# A nanobody against a deazaflavin-dependent oxidoreductase

The starting design is a 115-residue nanobody that lies across two helical stretches and a neighbouring loop of its target, a nitroreductase family deazaflavin-dependent oxidoreductase from Amycolatopsis. Every structure and effect described here rests on a model's prediction of the interface, not on measurement.

Target sequence: MIFLTTTGARTGKKHRVTLGALDIDGRLVVVASAMGSPKHPAWYHNLRHNPLVTVETEAETFEAEAVLPPDRDELFAAVVEREPGFADYQARTTRVLPVVELRRLDG

Starting nanobody: QVQLQESGGGLVQAGGSLRLSCAVSGITVSTALMYWYRQAPGKQRELVAIIAKSGRIYYADSAKGRFTISRDNTKNTVYLQMDNLKPEDTAVYYCNATKNYEIYWGQGTQVTVSS

A model of the two together, with the target as the first chain:
Amino acid sequence: MIFLTTTGARTGKKHRVTLGALDIDGRLVVVASAMGSPKHPAWYHNLRHNPLVTVETEAETFEAEAVLPPDRDELFAAVVEREPGFADYQARTTRVLPVVELRRLDG
Amino acid sequence: QVQLQESGGGLVQAGGSLRLSCAVSGITVSTALMYWYRQAPGKQRELVAIIAKSGRIYYADSAKGRFTISRDNTKNTVYLQMDNLKPEDTAVYYCNATKNYEIYWGQGTQVTVSS
Repeated sequence: MIFLTTTGARTGKKHRVTLGALDIDGRLVVVASAMGSPKHPAWYHNLRHNPLVTVETEAETFEAEAVLPPDRDELFAAVVEREPGFADYQARTTRVLPVVELRRLDG
Repeated sequence: QVQLQESGGGLVQAGGSLRLSCAVSGITVSTALMYWYRQAPGKQRELVAIIAKSGRIYYADSAKGRFTISRDNTKNTVYLQMDNLKPEDTAVYYCNATKNYEIYWGQGTQVTVSS
């Protein structure tokens, strides 16, 4: 579990959410599943407008760039291997569930 | 236009085997994330197996040890070999693909396993 802080696209207001995150071969990922609902969650829309996010883990807090990786499908297969429920969420909706990689910034 | 066409379903006795095929046009199976799902009457659609571009494979617990997903890139086709079939495997089986943030479904093929 992590806390992800995004910036509201219209207000500049910080929005902090709790998410399941996975480490896939050193890459920290979150899935915009919203349990298979037909709409993307608000935090996904926020990071699409401003990809600079804050990540809080049990061990640390750091700034990151949220990216939509071109190998999304490969990452999703690895996510399903670890957390099979994401494939069920995918089956409930016609939207492709985004996989977002959180890439630590050095400064 | 992308099309996924399942075939190979049918009626089989418990303990029997079937091989499902998903013939694909409009996208290349070796570059997509390919899935088999199934849906029994009155139940939600559930994942059976995945094969990714890299060849990474995942099986749902209900399928492990009995089902095998594979692909033939020269025929642009994905398969599900189903062995030791049980009545609880009775369902419509769907081929499904994602690529470039697009999702595609086949029409499904009925598998019926009698006791």

Numbering runs sequentially along each chain and follows no antibody scheme. The binder's CDR2 meets the first helical stretch, where Ser54 hydrogen bonds to the target's Glu74 and Arg56 forms salt bridges with Glu74 and Glu81. Beside them, the binder's Ile50 and Tyr58 rest on the target's Val80, while Leu33 of CDR1 touches Asp73 and Phe76.

In CDR3, Thr98 hydrogen bonds to the target's Asp73, and Tyr101 and Ile103 cover the target loop around Val96. The framework residues Tyr37, Leu47 and Trp105 meet the second helical stretch at the target's Ala87 and Ala91.

Each step makes one or two substitutions in the template, the best design so far, and is compared with it.

## CDR2 along the acidic helix

A52G scores far below the template. The binder's Ala52 only grazes the target's Glu74 and Ala77, yet with glycine the model finds no reliable way to place the nanobody. Such light contact hardly explains the drop. Glycine may make CDR2 too flexible to present the neighbouring side chains well.

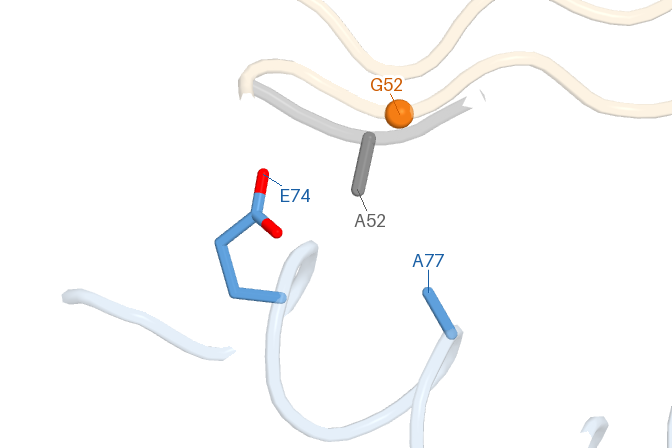
A52G near the target's Glu74 and Ala77, with the old side chain in gray, the new one in orange and target residues in blue. The close-ups each come from a single predicted structure, whose polar contacts are dashed; the text follows the consensus of the predictions, so the two can differ.

Y58H is a large predicted loss. The binder's Tyr58 lies against the target's Val80, Glu81 and Pro84, whereas the histidine variant has no dependable docked structure. Histidine keeps a ring but is more polar, which probably suits the greasy surfaces of valine and proline poorly.

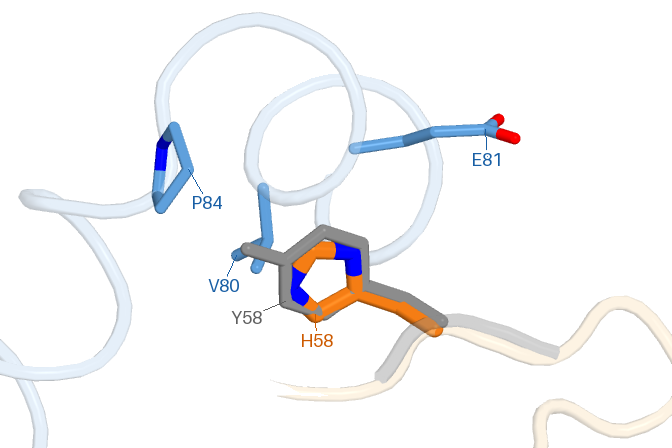
Y58H beside the target's Val80, Glu81 and Pro84.

## Contacts from CDR1 and CDR3

L33G+Y101R ranks far lower than the template, and its placement becomes uncertain. Glycine removes the binder side chain that touches the target's Asp73 and Phe76. Arginine replaces a ring resting on the target's Arg72, Val96 and Pro98, and would bring a positive charge close to Arg72. Either change could be responsible.

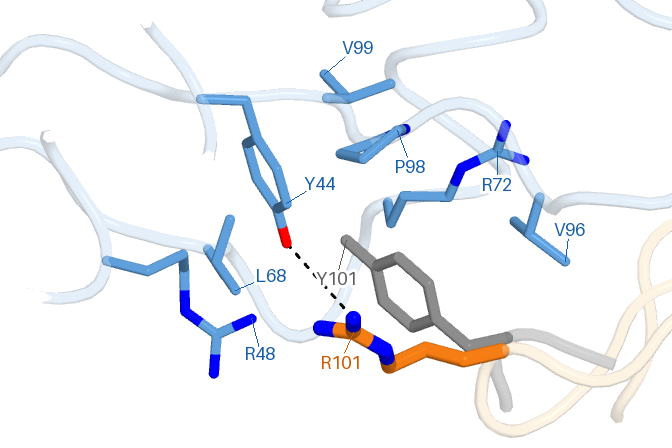
Y101R among target residues including Arg72, Val96 and Pro98.

L33I alone also scores far below the template, with no trustworthy arrangement of the two proteins. Isoleucine is as large and hydrophobic as leucine but branches closer to the backbone. The fit against the target's Asp73 and Phe76, or the conformation of CDR1 itself, may therefore depend on leucine's shape.

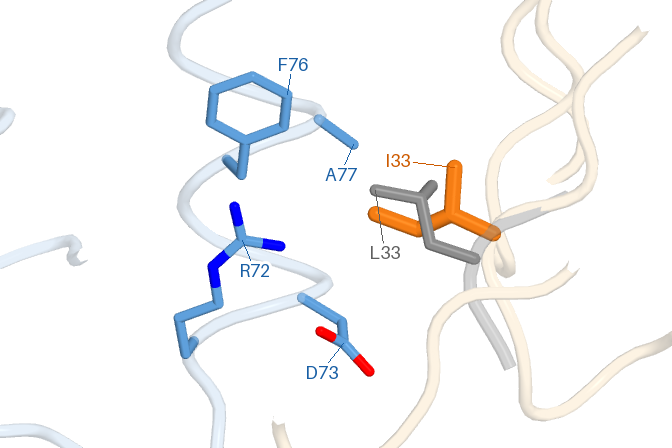
L33I with the target's Arg72, Asp73, Phe76 and Ala77.

Y101E is predicted to be very harmful. A glutamate in the binder could in principle pair with the target's Arg72, but the model cannot settle on a complex. Tyrosine also covers the target's Val96 and Pro98, and a small charged group is probably a poor replacement over that nonpolar surface.

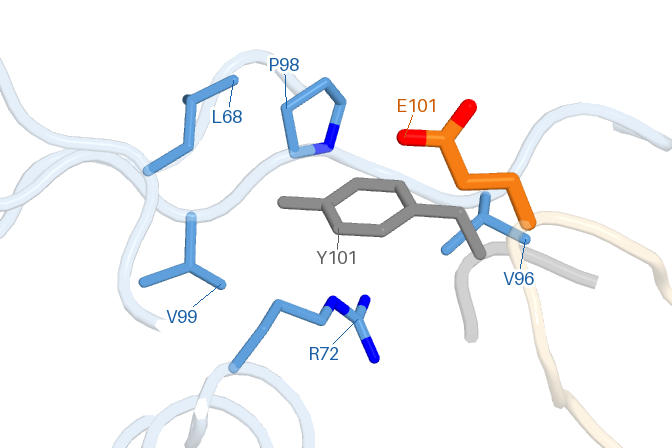
Y101E facing the target's Arg72, Val96 and Pro98.

Y35H ranks worse than the template. The binder's Tyr35 brushes the target's Arg72, Phe76 and Gln90, while histidine makes no consistent contact. Elsewhere, the binder's Lys53 gains a backbone hydrogen bond to the target's Glu74, but Leu33 loses Phe76 and Arg56 loses its salt bridge to Glu74. The cost may come from these shifts around the substitution.

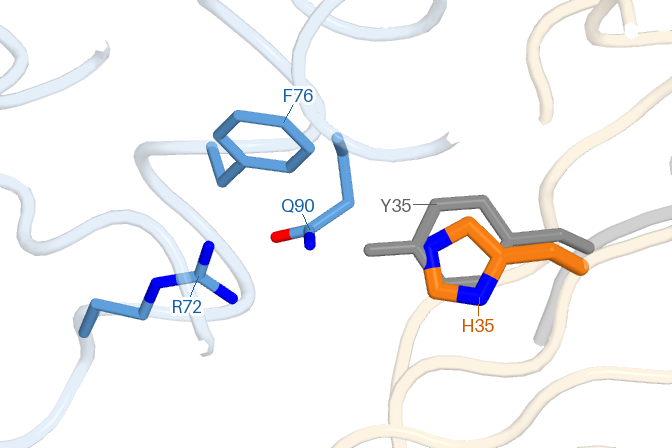
Y35H near the target's Arg72, Phe76 and Gln90.

## CDR2 from Glu74 to Glu81

S54H brings a large predicted loss. The binder's Ser54 holds the target's Glu74 through both its backbone and its hydroxyl, and with histidine no convincing complex emerges. A rigid ring so near the backbone may be unable to fit around the glutamate while preserving those hydrogen bonds.

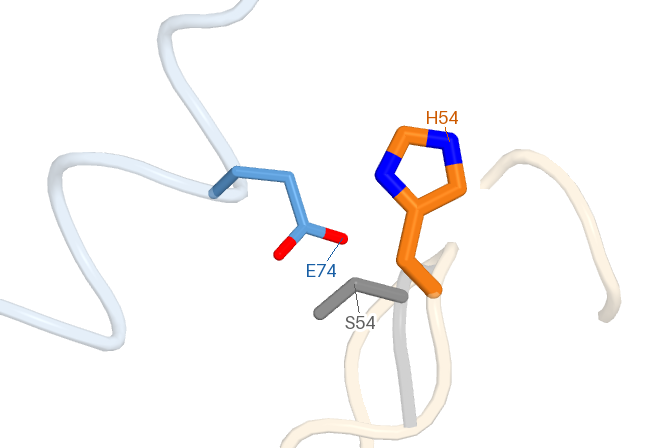
S54H next to the target's Glu74.

Y58I scores above the template. The binder's tyrosine touches the target's Val80, Glu81 and Pro84, whereas isoleucine rests on Ala77 and Glu81. In CDR3, Thr98 trades its hydrogen bond to the target's Asp73 for contact with Val96. Given the histidine result, position 58 seems to need nonpolar character more than a ring. Y58I is carried forward in the new template.

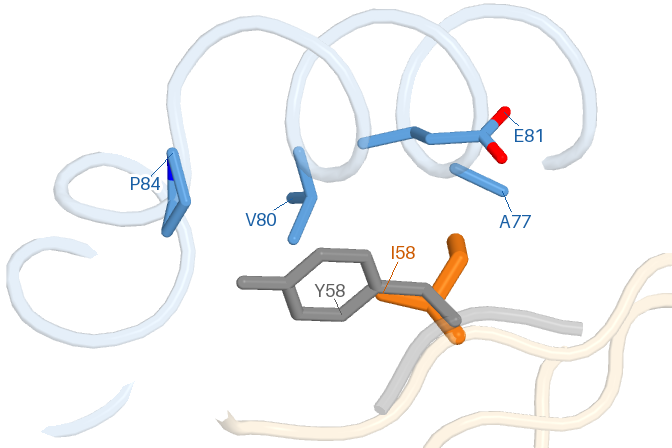
Y58I with the target's Ala77, Val80, Glu81 and Pro84.

S54D ranks far worse than this template and leaves the docking unresolved. Serine's hydroxyl can donate a hydrogen bond to the target's Glu74. Aspartate normally cannot, and it puts one negative charge beside another, so repulsion is a likely cause.

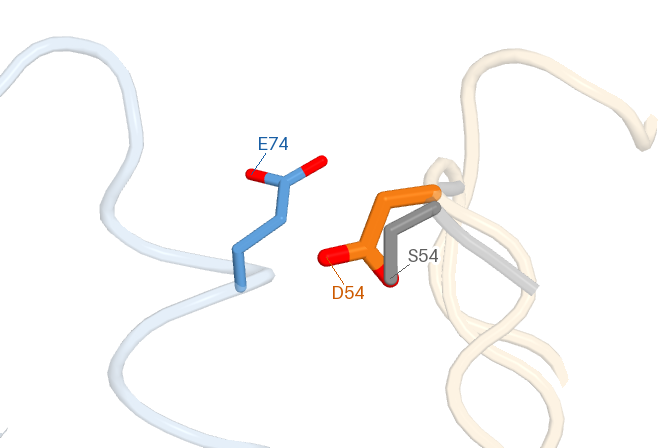
S54D beside the target's Glu74.

R56K+I58T is predicted to be strongly harmful, with no reliable placement of the binder. Arg56 bridges the target's Glu74 and Glu81 while lying over Ala77 and Ala78. Lysine keeps the charge but lacks the broad guanidinium group that helps serve two partners. Threonine, meanwhile, adds a hydroxyl where Ile58 offers only hydrocarbon to Ala77 and Glu81. The two effects cannot be separated here.

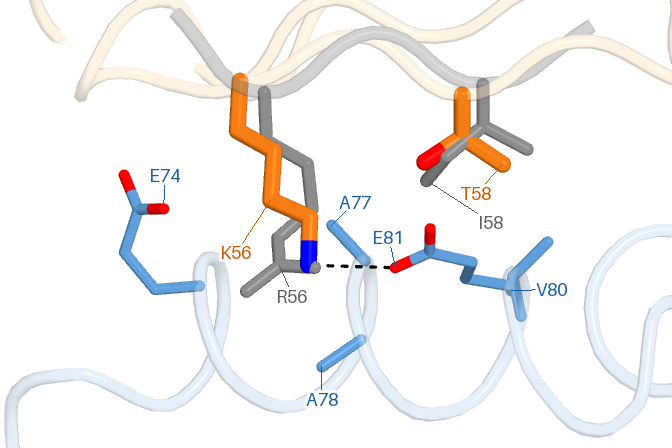
R56K+I58T along the target's Glu74, Ala77, Ala78, Val80 and Glu81.

A52V scores far below the template. Valine makes fuller contact with the target's Glu74 than alanine does, but the binder's Arg56 loses its salt bridge to that residue and its contacts with Ala77 and Ala78. The extra bulk appears to displace the arginine. Since glycine also fares badly, alanine may offer the right balance of small size and backbone restraint.

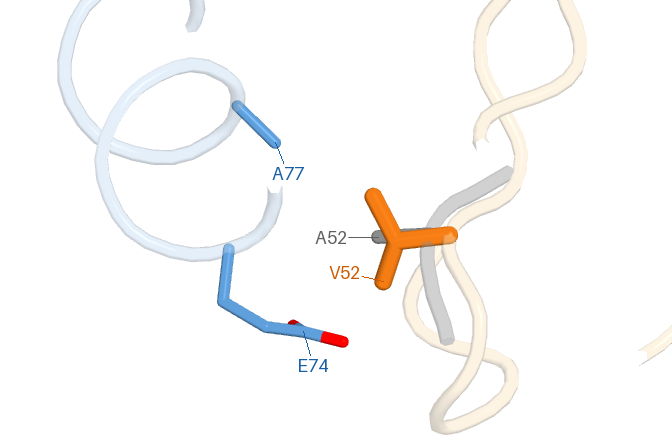
A52V near the target's Glu74 and Ala77.

## CDR3 near Arg72 and Val96

Y101L ranks lower than the template. Where the binder's tyrosine spans the target's Arg72, Val96 and Pro98, leucine only just reaches Val96. The binder's Ile103 picks up the target's Thr94, and framework residue Arg45 loses a contact it has with Ala91 in this template. Hydrophobicity alone seems insufficient at position 101 without the reach and flat face of a ring.

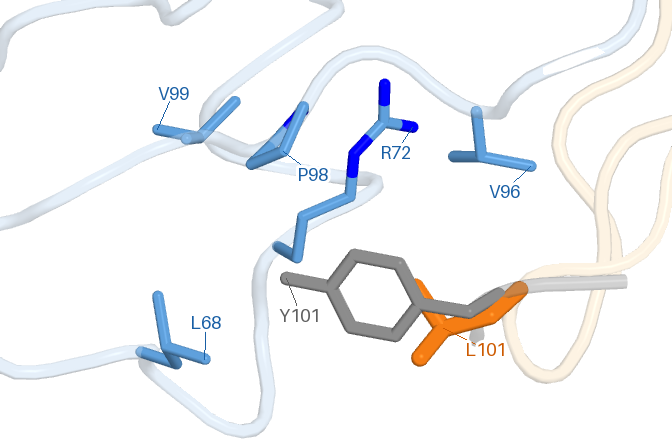
Y101L opposite the target's Arg72, Val96 and Pro98.

N100K is a large predicted loss. In the template, the binder's Asn100 makes a backbone hydrogen bond to the target's Asp73. Lysine looks like a natural partner for that acid, yet the complex can no longer be modelled with confidence. The contacts do not show why, though asparagine may support a turn in CDR3 that lysine adopts less readily.

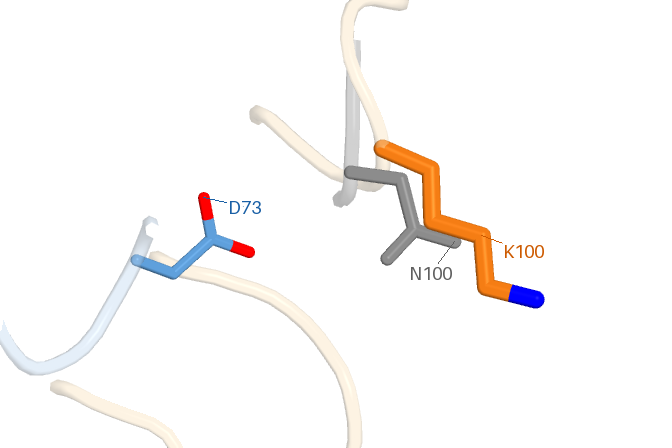
N100K beside the target's Asp73.

Y101W ranks better than the template. Tryptophan touches the same target residues as tyrosine, Arg72, Val96 and Pro98, and its larger ring system plausibly covers them more fully. The binder's Ile103 gains Thr94 and Arg45 loses Ala91, but both shifts also occur with leucine, so they are unlikely to explain the gain. The template now carries Y58I+Y101W.

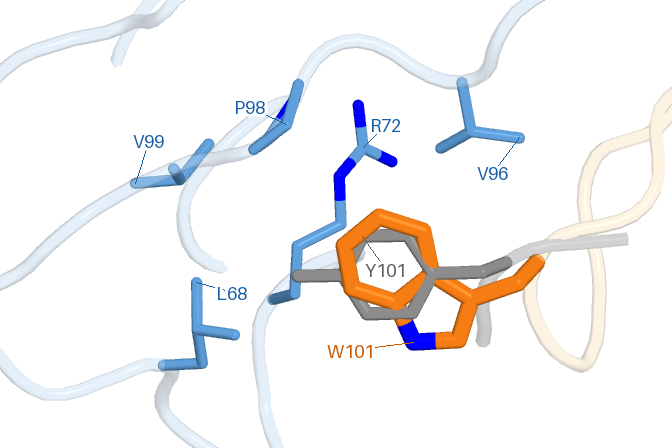
Y101W against the target's Arg72, Val96 and Pro98.

## Across the binding face

Y35L+I58V is a predicted gain. The binder's Leu35 has no regular target contact, where tyrosine lightly touches Phe76 and Gln90. Val58 keeps the target's Glu81 and meets Val80 in place of Ala77. The binder's Ile103 shifts from Thr94 to Gln90, and Leu47 loses a backbone hydrogen bond to the target's Asp88.

Both new side chains are compact and nonpolar, which may let the surfaces settle together, but neither can be credited alone. Both join Trp101 in the template.

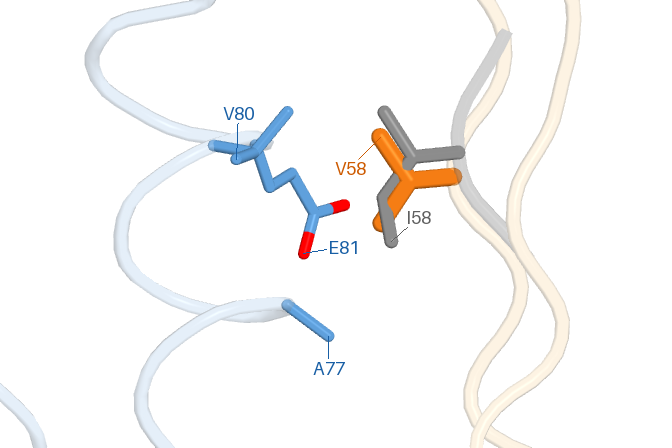
I58V with the target's Ala77, Val80 and Glu81.

T98W+I103W ranks far lower than the template, and the model loses any clear docking position. The binder's Thr98 and Ile103 both touch the target's Val96, with Ile103 also meeting Gln90. Two more tryptophans around a residue already covered by Trp101 probably crowd the site, although one of them might account for the whole loss.

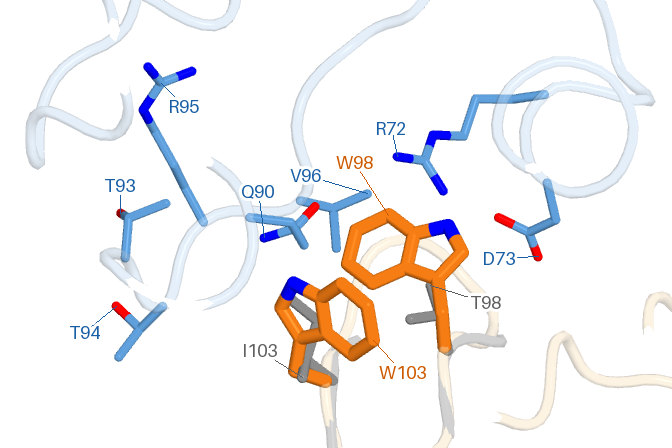
T98W+I103W, laid onto the earlier design's pose, with target residues including Gln90, Thr94 and Val96.

L33N+S54T scores far below the template and yields no credible complex. Asparagine puts a polar amide where the binder's Leu33 rests on the target's Asp73. Threonine keeps serine's hydroxyl but adds a branch beside the hydrogen bonds to the target's Glu74. Position 33 has already proved sensitive, but this pair does not reveal which substitution is at fault.

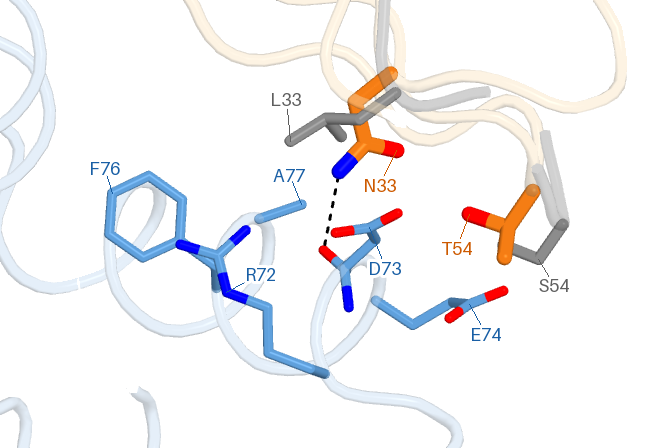
L33N+S54T near the target's Asp73, Glu74 and Phe76.

S54R is predicted to be harmless, ranking about level with the template, and is not carried forward. Arginine retains the backbone hydrogen bond to the target's Glu74 and lies against that residue in place of serine's side-chain bond, with no salt bridge appearing. The binder's Ile103 loses the target's Gln90. Size alone thus cannot explain the histidine result, and arginine's flexibility and positive charge may be what let it fit.

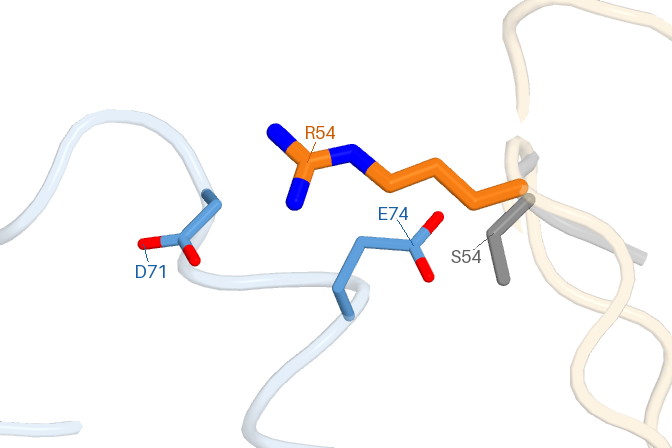
S54R with the target's Asp71 and Glu74.

## What the target asks of a binder

The best design carries Y35L+Y58V+Y101W. It ranks far higher than the starting nanobody, and its interface is predicted with confidence.

Final nanobody: QVQLQESGGGLVQAGGSLRLSCAVSGITVSTALMLWYRQAPGKQRELVAIIAKSGRIVYADSAKGRFTISRDNTKNTVYLQMDNLKPEDTAVYYCNATKNWEIYWGQGTQVTVSS

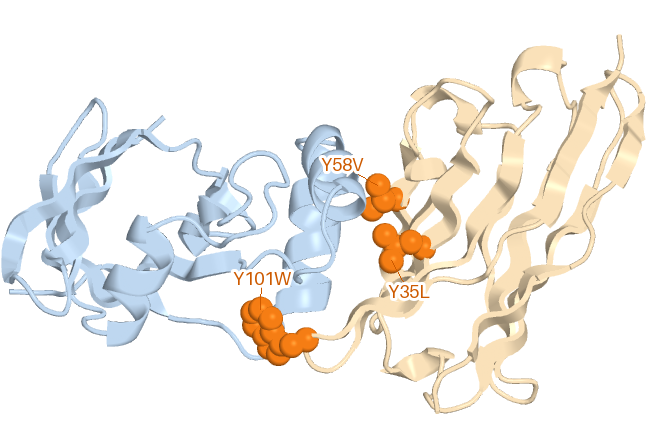
The whole final complex, with the target in pale blue, the binder in pale orange and the side chains that differ from the start as orange spheres.

Along the acidic helix, the predictions favor a binder that keeps Arg56 between the target's Glu74 and Glu81, with alanine at position 52 and serine, or equally arginine, at 54. Position 58 does best with a branched, nonpolar side chain facing the target's Ala77 to Glu81.

Over the target's Arg72, Val96 and Pro98, they favor a large aromatic at binder position 101, with tryptophan ahead of tyrosine and leucine behind both. Leu33 and Asn100 are best kept, as are the modestly sized Thr98 and Ile103. Leucine at 35 is supported only together with Val58. The binder's Tyr37, Leu47 and Trp105 still cover the target's Ala87 and Ala91, and Ile50 still meets Val80, but no step tests these positions.

The changes to avoid, on these predictions, are glycine or valine at binder position 52, aspartate or histidine at 54, histidine at 35 or 58, isoleucine at 33, and paired tryptophans at 98 and 103. Simply matching charges is not favored either: glutamate at 101 near the target's Arg72 and lysine at 100 near its Asp73 are both large predicted losses.